The target was a DUF4160 domain-containing protein.

Target sequence: MPTIALFFGMVVQMYWRDHAPPHFHVFYQGYEGSIAIETGELIAGNLPKTAKRLLRDWTATHRTELLENWDRGRLQMPFNSIQGADYDD

Starting minibinder sequence: SEKEEAIYALIVKIARLIDKNAGKMSSKTRNRLYKAAQDGDDAEPTLEEMEAHLRAVEKFIAENQ

Predicted structure:
Amino acid sequence: MPTIALFFGMVVQMYWRDHAPPHFHVFYQGYEGSIAIETGELIAGNLPKTAKRLLRDWTATHRTELLENWDRGRLQMPFNSIQGADYDD
Amino acid sequence: SEKEEAIYALIVKIARLIDKNAGKMSSKTRNRLYKAAQDGDDAEPTLEEMEAHLRAVEKFIAENQ
Repeated sequence: MPTIALFFGMVVQMYWRDHAPPHFHVFYQGYEGSIAIETGELIAGNLPKTAKRLLRDWTATHRTELLENWDRGRLQMPFNSIQGADYDD
Repeated sequence: SEKEEAIYALIVKIARLIDKNAGKMSSKTRNRLYKAAQDGDDAEPTLEEMEAHLRAVEKFIAENQ
């Protein structure tokens, strides 16, 4: 299943054997964009300003899990689901 | 700025509140509430608009308990 997180109306997906650099895809309110895992910055597509900031912060919190999923995708293994930004601490 | 930070904090708070109560909502309602909390294209929302939206979401949730 390519969806690895779902929060705040954002659908986060990763795909097997996707092209470098390590990234994930986001679908939100009709926008589409790709976020680089190492920086948390938009590298393709377009997303609203507040969504970009939220995803940057979320990426920083979950970077290890996202990089593990990237490696799993290269090996065509099932992805792990990642806790969304909506999680209570 | 402080105002921008306060607006961002409210957007996150509203989004968390919606997600916590998603089981009480249709997908259409949930998406409508998210869209009202985040402006994608244009003028950034004001603090007053976000506070009003928080109250509206809280009221919706209370009425659908």

All structures and outcomes described here were computed from models of the binding interface, and none was measured.

The first round combined p.Asp39Ser and p.Gly40Phe in a binder loop, and predicted affinity increased. The old residues had only grazed target Pro48 and Tyr31, respectively, and neither new one held a steady contact. Nearby, binder Asp41 gained a hydrogen bond to target Thr50, although binder Glu44 lost its salt bridge to target Lys49. The benefit may have been indirect, and neither replacement could be credited alone. Both entered the parent sequence, the best design so far and the basis for the next round.

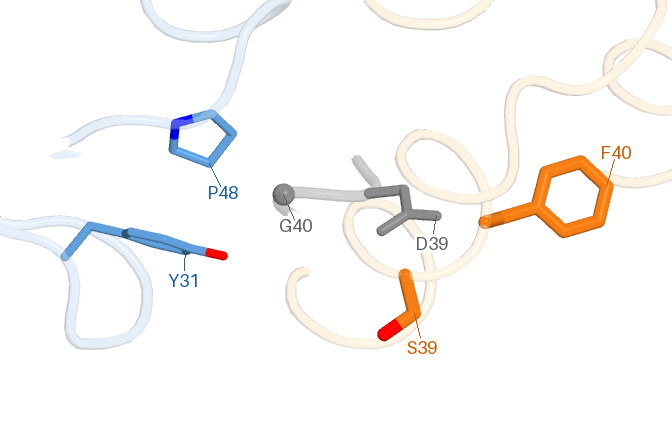
The p.Asp39Ser and p.Gly40Phe replacements with target Tyr31 and Pro48, showing old side chains in gray, new ones in orange and target residues in blue. These views use one predicted model apiece and draw its polar contacts as dashes; the text goes by what most predictions agree on, which may be fewer bonds.

In the binder's second helix, p.Tyr34Leu sharply decreased predicted affinity. Tyrosine had rested against target Phe8 and Gly9, whereas leucine reached only Phe8. Hydrogen bonds from binder Arg16 to the target's Asp88 backbone and from binder Asp41 to target Thr50 also disappeared, suggesting a disturbance beyond the replaced residue. The parent sequence kept its tyrosine.

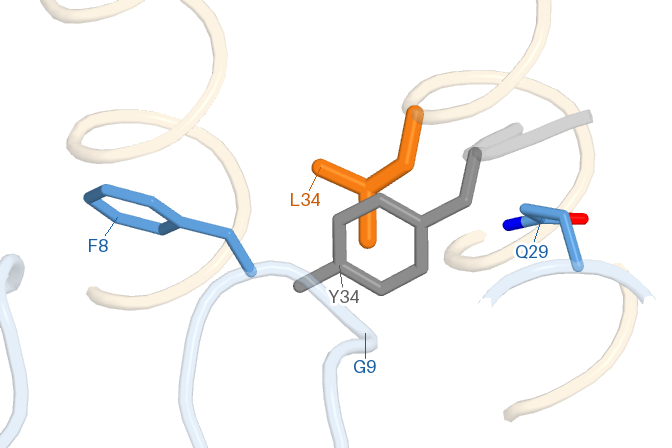
The p.Tyr34Leu replacement with target Phe8, Gly9 and Gln29.

With p.Asp19Leu in the first helix, the design was predicted to bind far worse and was dropped. Aspartate had lain against target Phe8 and hydrogen-bonded to its backbone, despite the like charge of target Asp86 nearby. The variant could not be placed reliably on the target. Leucine's side chain cannot form hydrogen bonds, so that loss plausibly outweighed any relief from repulsion.

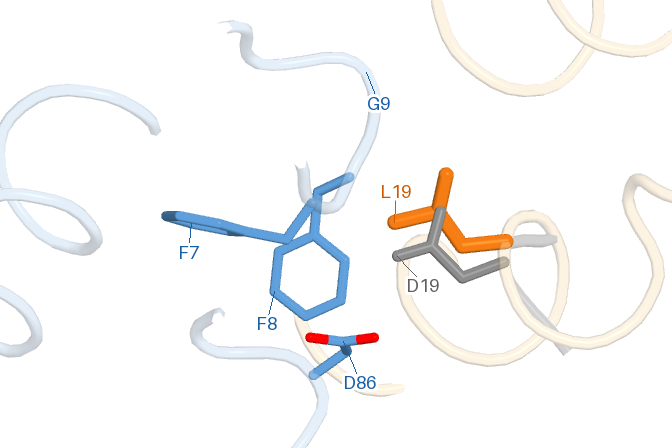
The p.Asp19Leu variant laid onto the parent's pose, with target Phe7, Phe8, Gly9 and Asp86.

The loop replacement p.Asp41Leu caused a large decrease in predicted affinity. Aspartate had supplied a hydrogen bond to target Thr50, and no dependable binding arrangement emerged with leucine. A polar side chain may have helped position this version of the loop, and Asp41 stayed.

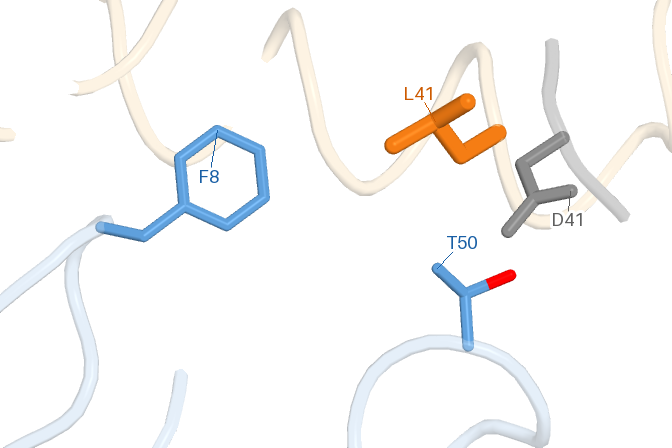
The p.Asp41Leu replacement with target Phe8 and Thr50.

Back in the second helix, p.Tyr34Ile left predicted affinity about unchanged and was not adopted. Like leucine, isoleucine kept contact with target Phe8 and lost Gly9. Here, however, binder Phe40 settled against target Phe8 and Met10, and the backbone of binder Ser39 hydrogen-bonded to target Tyr28. These gains may have offset the losses, which included the contacts of binder Tyr8 and Ile11 with target Thr50.

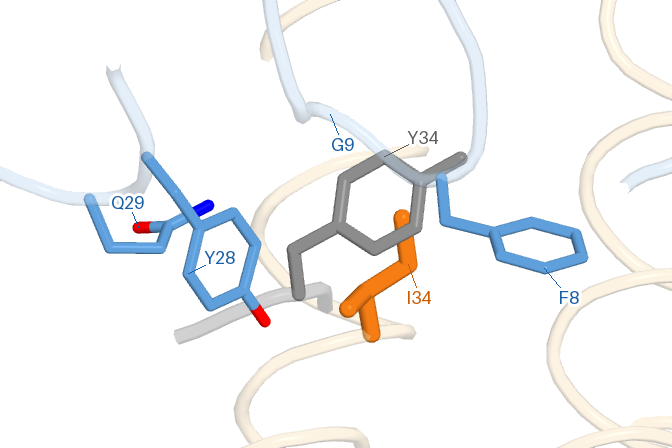
The p.Tyr34Ile replacement with target Phe8, Gly9, Tyr28 and Gln29.

Near the start of the first helix, p.Glu5Tyr lowered predicted affinity steeply. Glutamate had formed a salt bridge with target Arg53, which a neutral tyrosine could not reproduce, and the variant's position on the target was uncertain. The charge pair probably helped secure this end of the helix, and the parent sequence retained it.

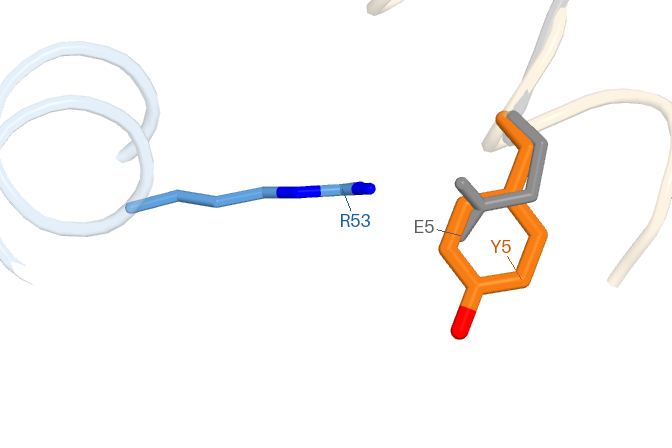
The p.Glu5Tyr variant laid onto the parent's pose, with target Arg53.

The next round introduced p.Ala15Ile in the first helix, and the design was predicted to bind worse. Both residues touched target Phe8. Despite some new packing elsewhere, binder Tyr8, Arg16 and Asp19 lost their respective hydrogen bonds to target Asp57 and the backbones of Asp88 and Phe8. Isoleucine branches close to the main chain, and bulk there may have nudged the helix out of place. Alanine remained in the parent sequence.

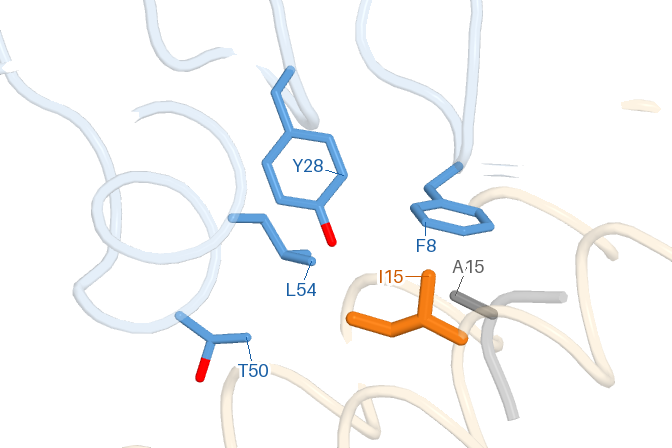
The p.Ala15Ile replacement with target Phe8, Tyr28, Thr50 and Leu54.

After p.Tyr8Ser, also in the first helix, predicted affinity fell greatly. Binder Tyr8 had leaned on target Thr50 and Arg53 while hydrogen-bonding to Asp57. Serine kept a hydroxyl group but lacked the ring's surface and reach, which may explain why modelling found no convincing complex. The replacement was discarded.

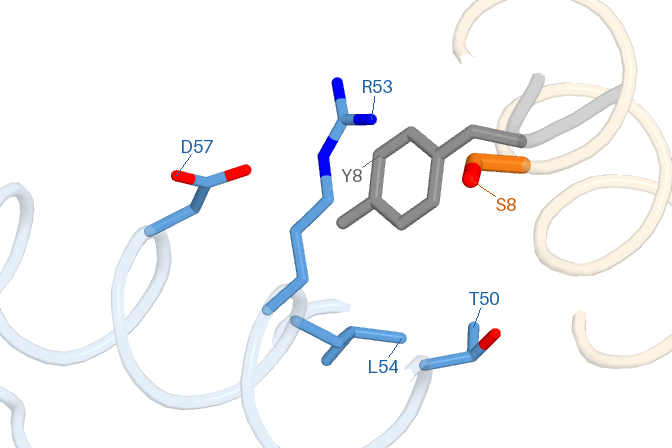
The p.Tyr8Ser variant laid onto the parent's pose, with target Thr50, Arg53, Leu54 and Asp57.

At the same position, p.Tyr8Thr gave a design predicted to bind much worse. Threonine offered a methyl group beyond serine, yet its binding arrangement was also unresolved. Together, these rounds suggested that a small hydroxyl-bearing residue could not stand in for a ring that both covered target Arg53 and carried its hydroxyl out to Asp57. Binder Tyr8 was kept.

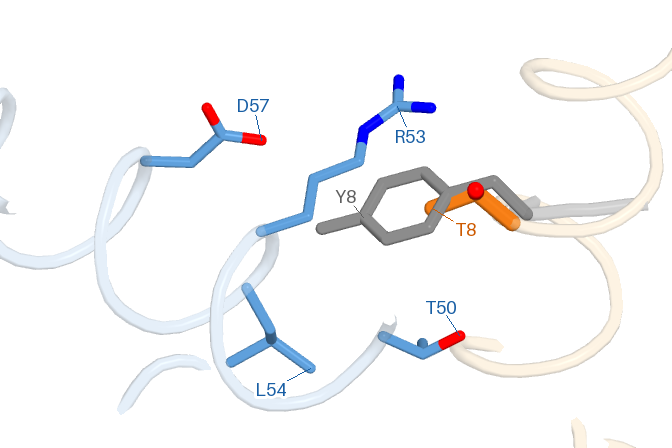
The p.Tyr8Thr variant laid onto the parent's pose, with target Thr50, Arg53, Leu54 and Asp57.

The second-helix replacement p.Tyr34Asn decreased predicted affinity and was set aside. Small, polar asparagine made no lasting contact where tyrosine had covered target Phe8 and Gly9, so lost packing was a likely cost. Contacts at this position alone did not explain why leucine, which still touched Phe8, had suffered the larger decrease.

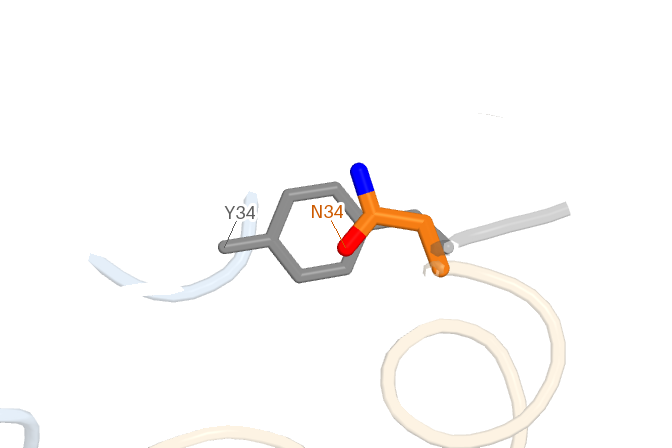
The p.Tyr34Asn replacement, with the old binder laid onto the new pose and no target residue close enough to draw.

One helical turn earlier, p.Asn31Thr made no appreciable difference to predicted affinity. Asparagine had merely brushed target Gln29, and threonine found no consistent partner, so there was apparently little to lose or gain. The parent sequence stayed as it was.

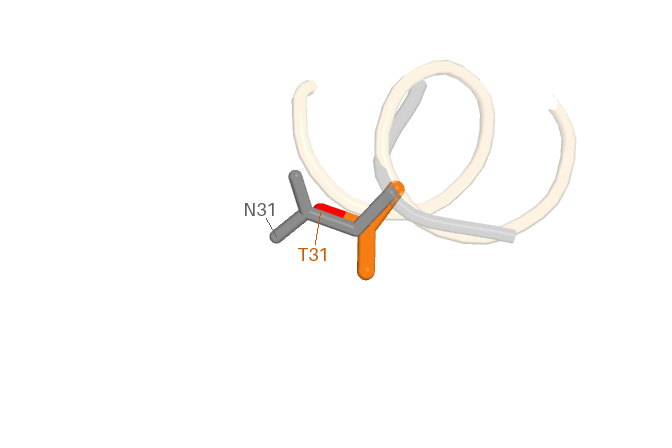
The p.Asn31Thr replacement, with no target residue near enough to draw.

With p.Ala15Leu in the first helix, predicted affinity increased. Leucine preserved the contact with target Phe8, while binder Tyr8 and Val12 gained packing against target Leu54 and the backbone of binder Lys35 hydrogen-bonded to target Gln29. Leucine and isoleucine are the same size, so their opposite outcomes pointed to shape: branching farther from the backbone may have let leucine fit without disrupting neighbouring hydrogen bonds. Leu15 was carried forward.

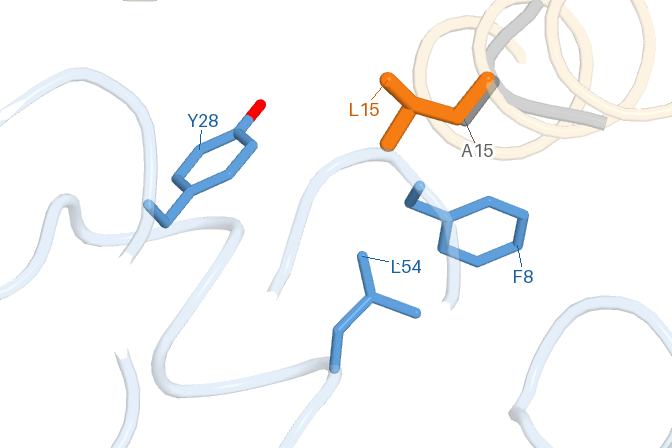
The p.Ala15Leu replacement with target Phe8, Tyr28 and Leu54.

In the loop, p.Gln38Ile produced a design predicted to bind better. Glutamine had sat against target Tyr28 and Pro48. Isoleucine contacted target Tyr28 and Leu54 and used its backbone to hydrogen-bond to Thr50. Binder Leu15 now also reached target Leu54, suggesting a shared hydrophobic cluster that outweighed losses such as the salt bridge between binder Arg16 and target Asp89. Ile38 joined the parent sequence.

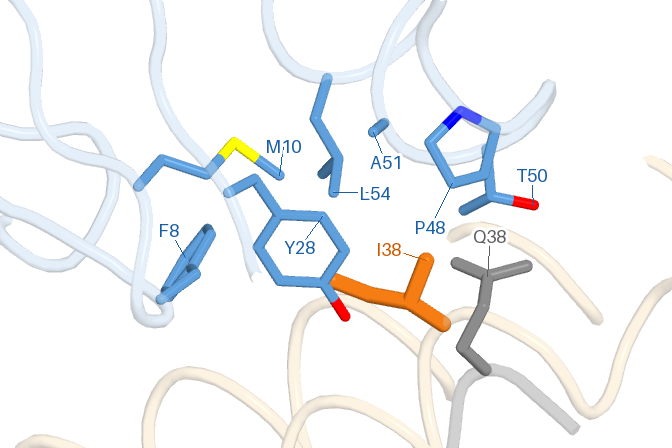
The p.Gln38Ile replacement, with the old binder laid onto the new pose and target residues including Tyr28, Pro48, Thr50 and Leu54.

The following round restored a starting loop residue through p.Phe40Gly, and predicted affinity rose. Phenylalanine had lacked a stable target contact, and glycine only skimmed target Tyr31 and Pro48. The clearer change was at binder Ile38, which added packing against target Pro48 and Ala51 and switched its backbone hydrogen bond from target Thr50 to Tyr28. Glycine's backbone freedom may have helped it settle, although binder Asp41 lost a salt bridge to target Lys49. Gly40 was adopted, leaving only Ser39 from the first round and showing why paired replacements deserve separate tests.

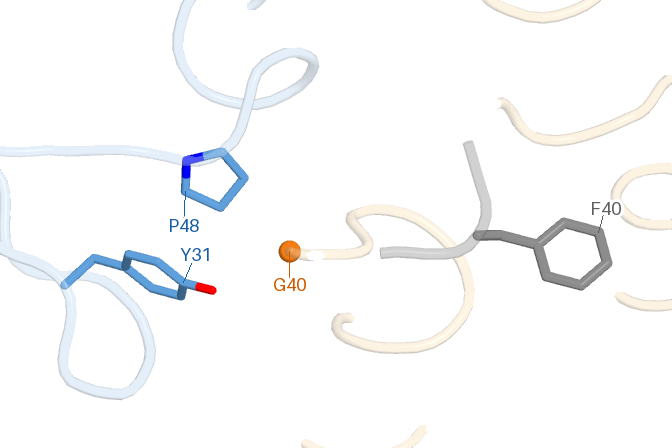
The p.Phe40Gly replacement, with the old binder laid onto the new pose beside target Tyr31 and Pro48.

For p.Lys35Gly in the second helix, predicted affinity held roughly level. Lysine and glycine alike made only glancing contact with target Tyr28 and Gln29, so the long, charged side chain seemed to contribute little to the interface. The replacement was not carried forward.

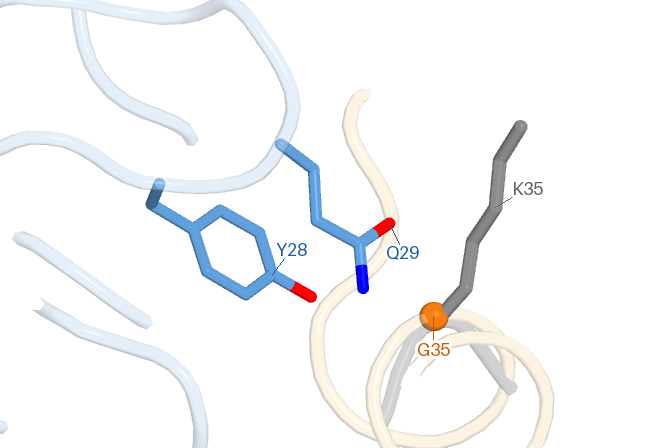
The p.Lys35Gly replacement with target Tyr28 and Gln29.

A variant carrying p.Ile38Phe in the loop was predicted to bind worse. Phenylalanine retained contact with target Tyr28, Thr50, Ala51 and Leu54 and reached Phe8, but gave up Pro48 and the backbone hydrogen bond to Tyr28. Binder Leu15 also parted from target Leu54. The rigid ring was perhaps too bulky to share this site comfortably, and the parent sequence kept isoleucine.

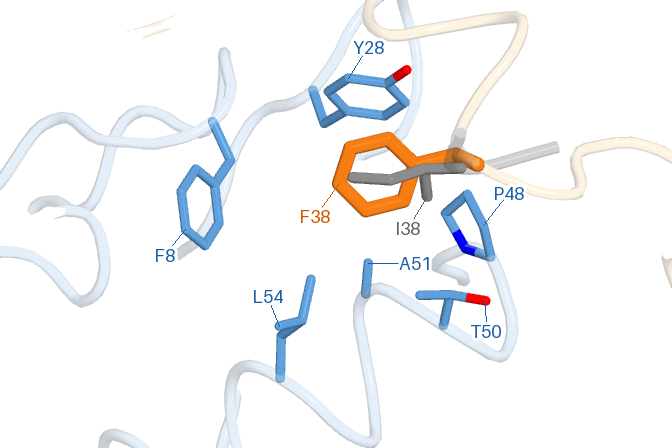
The p.Ile38Phe replacement with target Phe8, Tyr28, Pro48, Thr50, Ala51 and Leu54.

Pairing p.Arg16His in the first helix with p.Ile38Gln in the loop greatly decreased predicted affinity. Histidine still lay against target Phe8 and Asp86 but lacked arginine's hydrogen bonds to the target backbone at Ala85 and Asp88. Glutamine traded isoleucine's broad packing and backbone hydrogen bond for faint contact with target Tyr28, Gln29 and Pro48. Binder Ile11 and Leu15 also lost their hold on target Thr50 and Leu54, respectively. The earlier round at position 38 implicated glutamine, but histidine's share was never isolated. Neither replacement was kept.

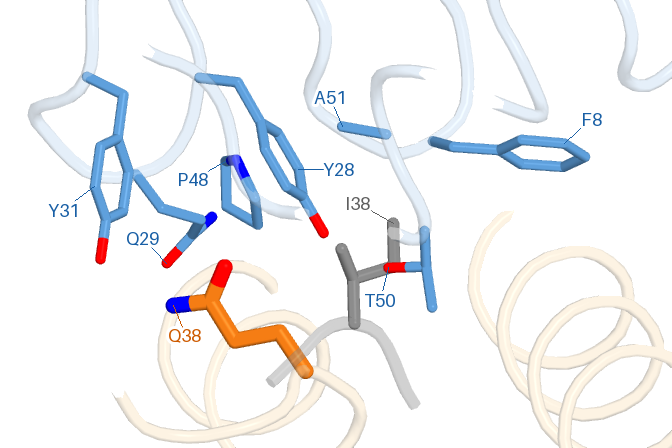
The p.Ile38Gln replacement with target residues including Tyr28, Gln29, Pro48, Thr50 and Ala51.

The best design overall carried p.Ala15Leu, p.Gln38Ile and p.Asp39Ser. It was predicted to bind far better than the starting minibinder, and its interface was modelled with confidence.

Final minibinder sequence: SEKEEAIYALIVKILRLIDKNAGKMSSKTRNRLYKAAISGDDAEPTLEEMEAHLRAVEKFIAENQ

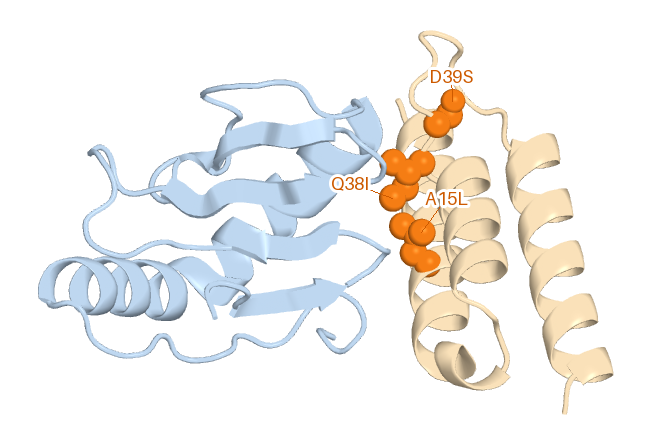
The whole final complex, with the target in pale blue, the binder in pale orange and side chains that differ from the start as orange spheres.

Against this target, the predictions favored a hydrophobic centre built from well-fitting aliphatic side chains. Binder Leu15 met target Phe8 and Leu54, while binder Ile38 covered target Tyr28, Pro48, Thr50, Ala51 and Leu54. Tyrosines flanked this centre: binder Tyr8 combined packing with a hydrogen bond to target Asp57, and binder Tyr34 lay over target Phe8 and Gly9, with isoleucine the only tested substitute to match it.

Around that centre, the predictions favored keeping polar partners: binder Glu5 for target Arg53, binder Asp19 for the target's Phe8 backbone and, less certainly, the long binder Arg16 for the target backbone at Ala85 and Asp88. The binder loop did best with Gly40 beside Ser39, and its Asp41 appeared worth keeping despite having no steady contact in the final model. The choices to avoid were leucine at binder positions 19, 34 or 41, asparagine at 34, tyrosine at 5, small side chains at 8, isoleucine at 15, and either a bulky phenylalanine or a polar glutamine at 38.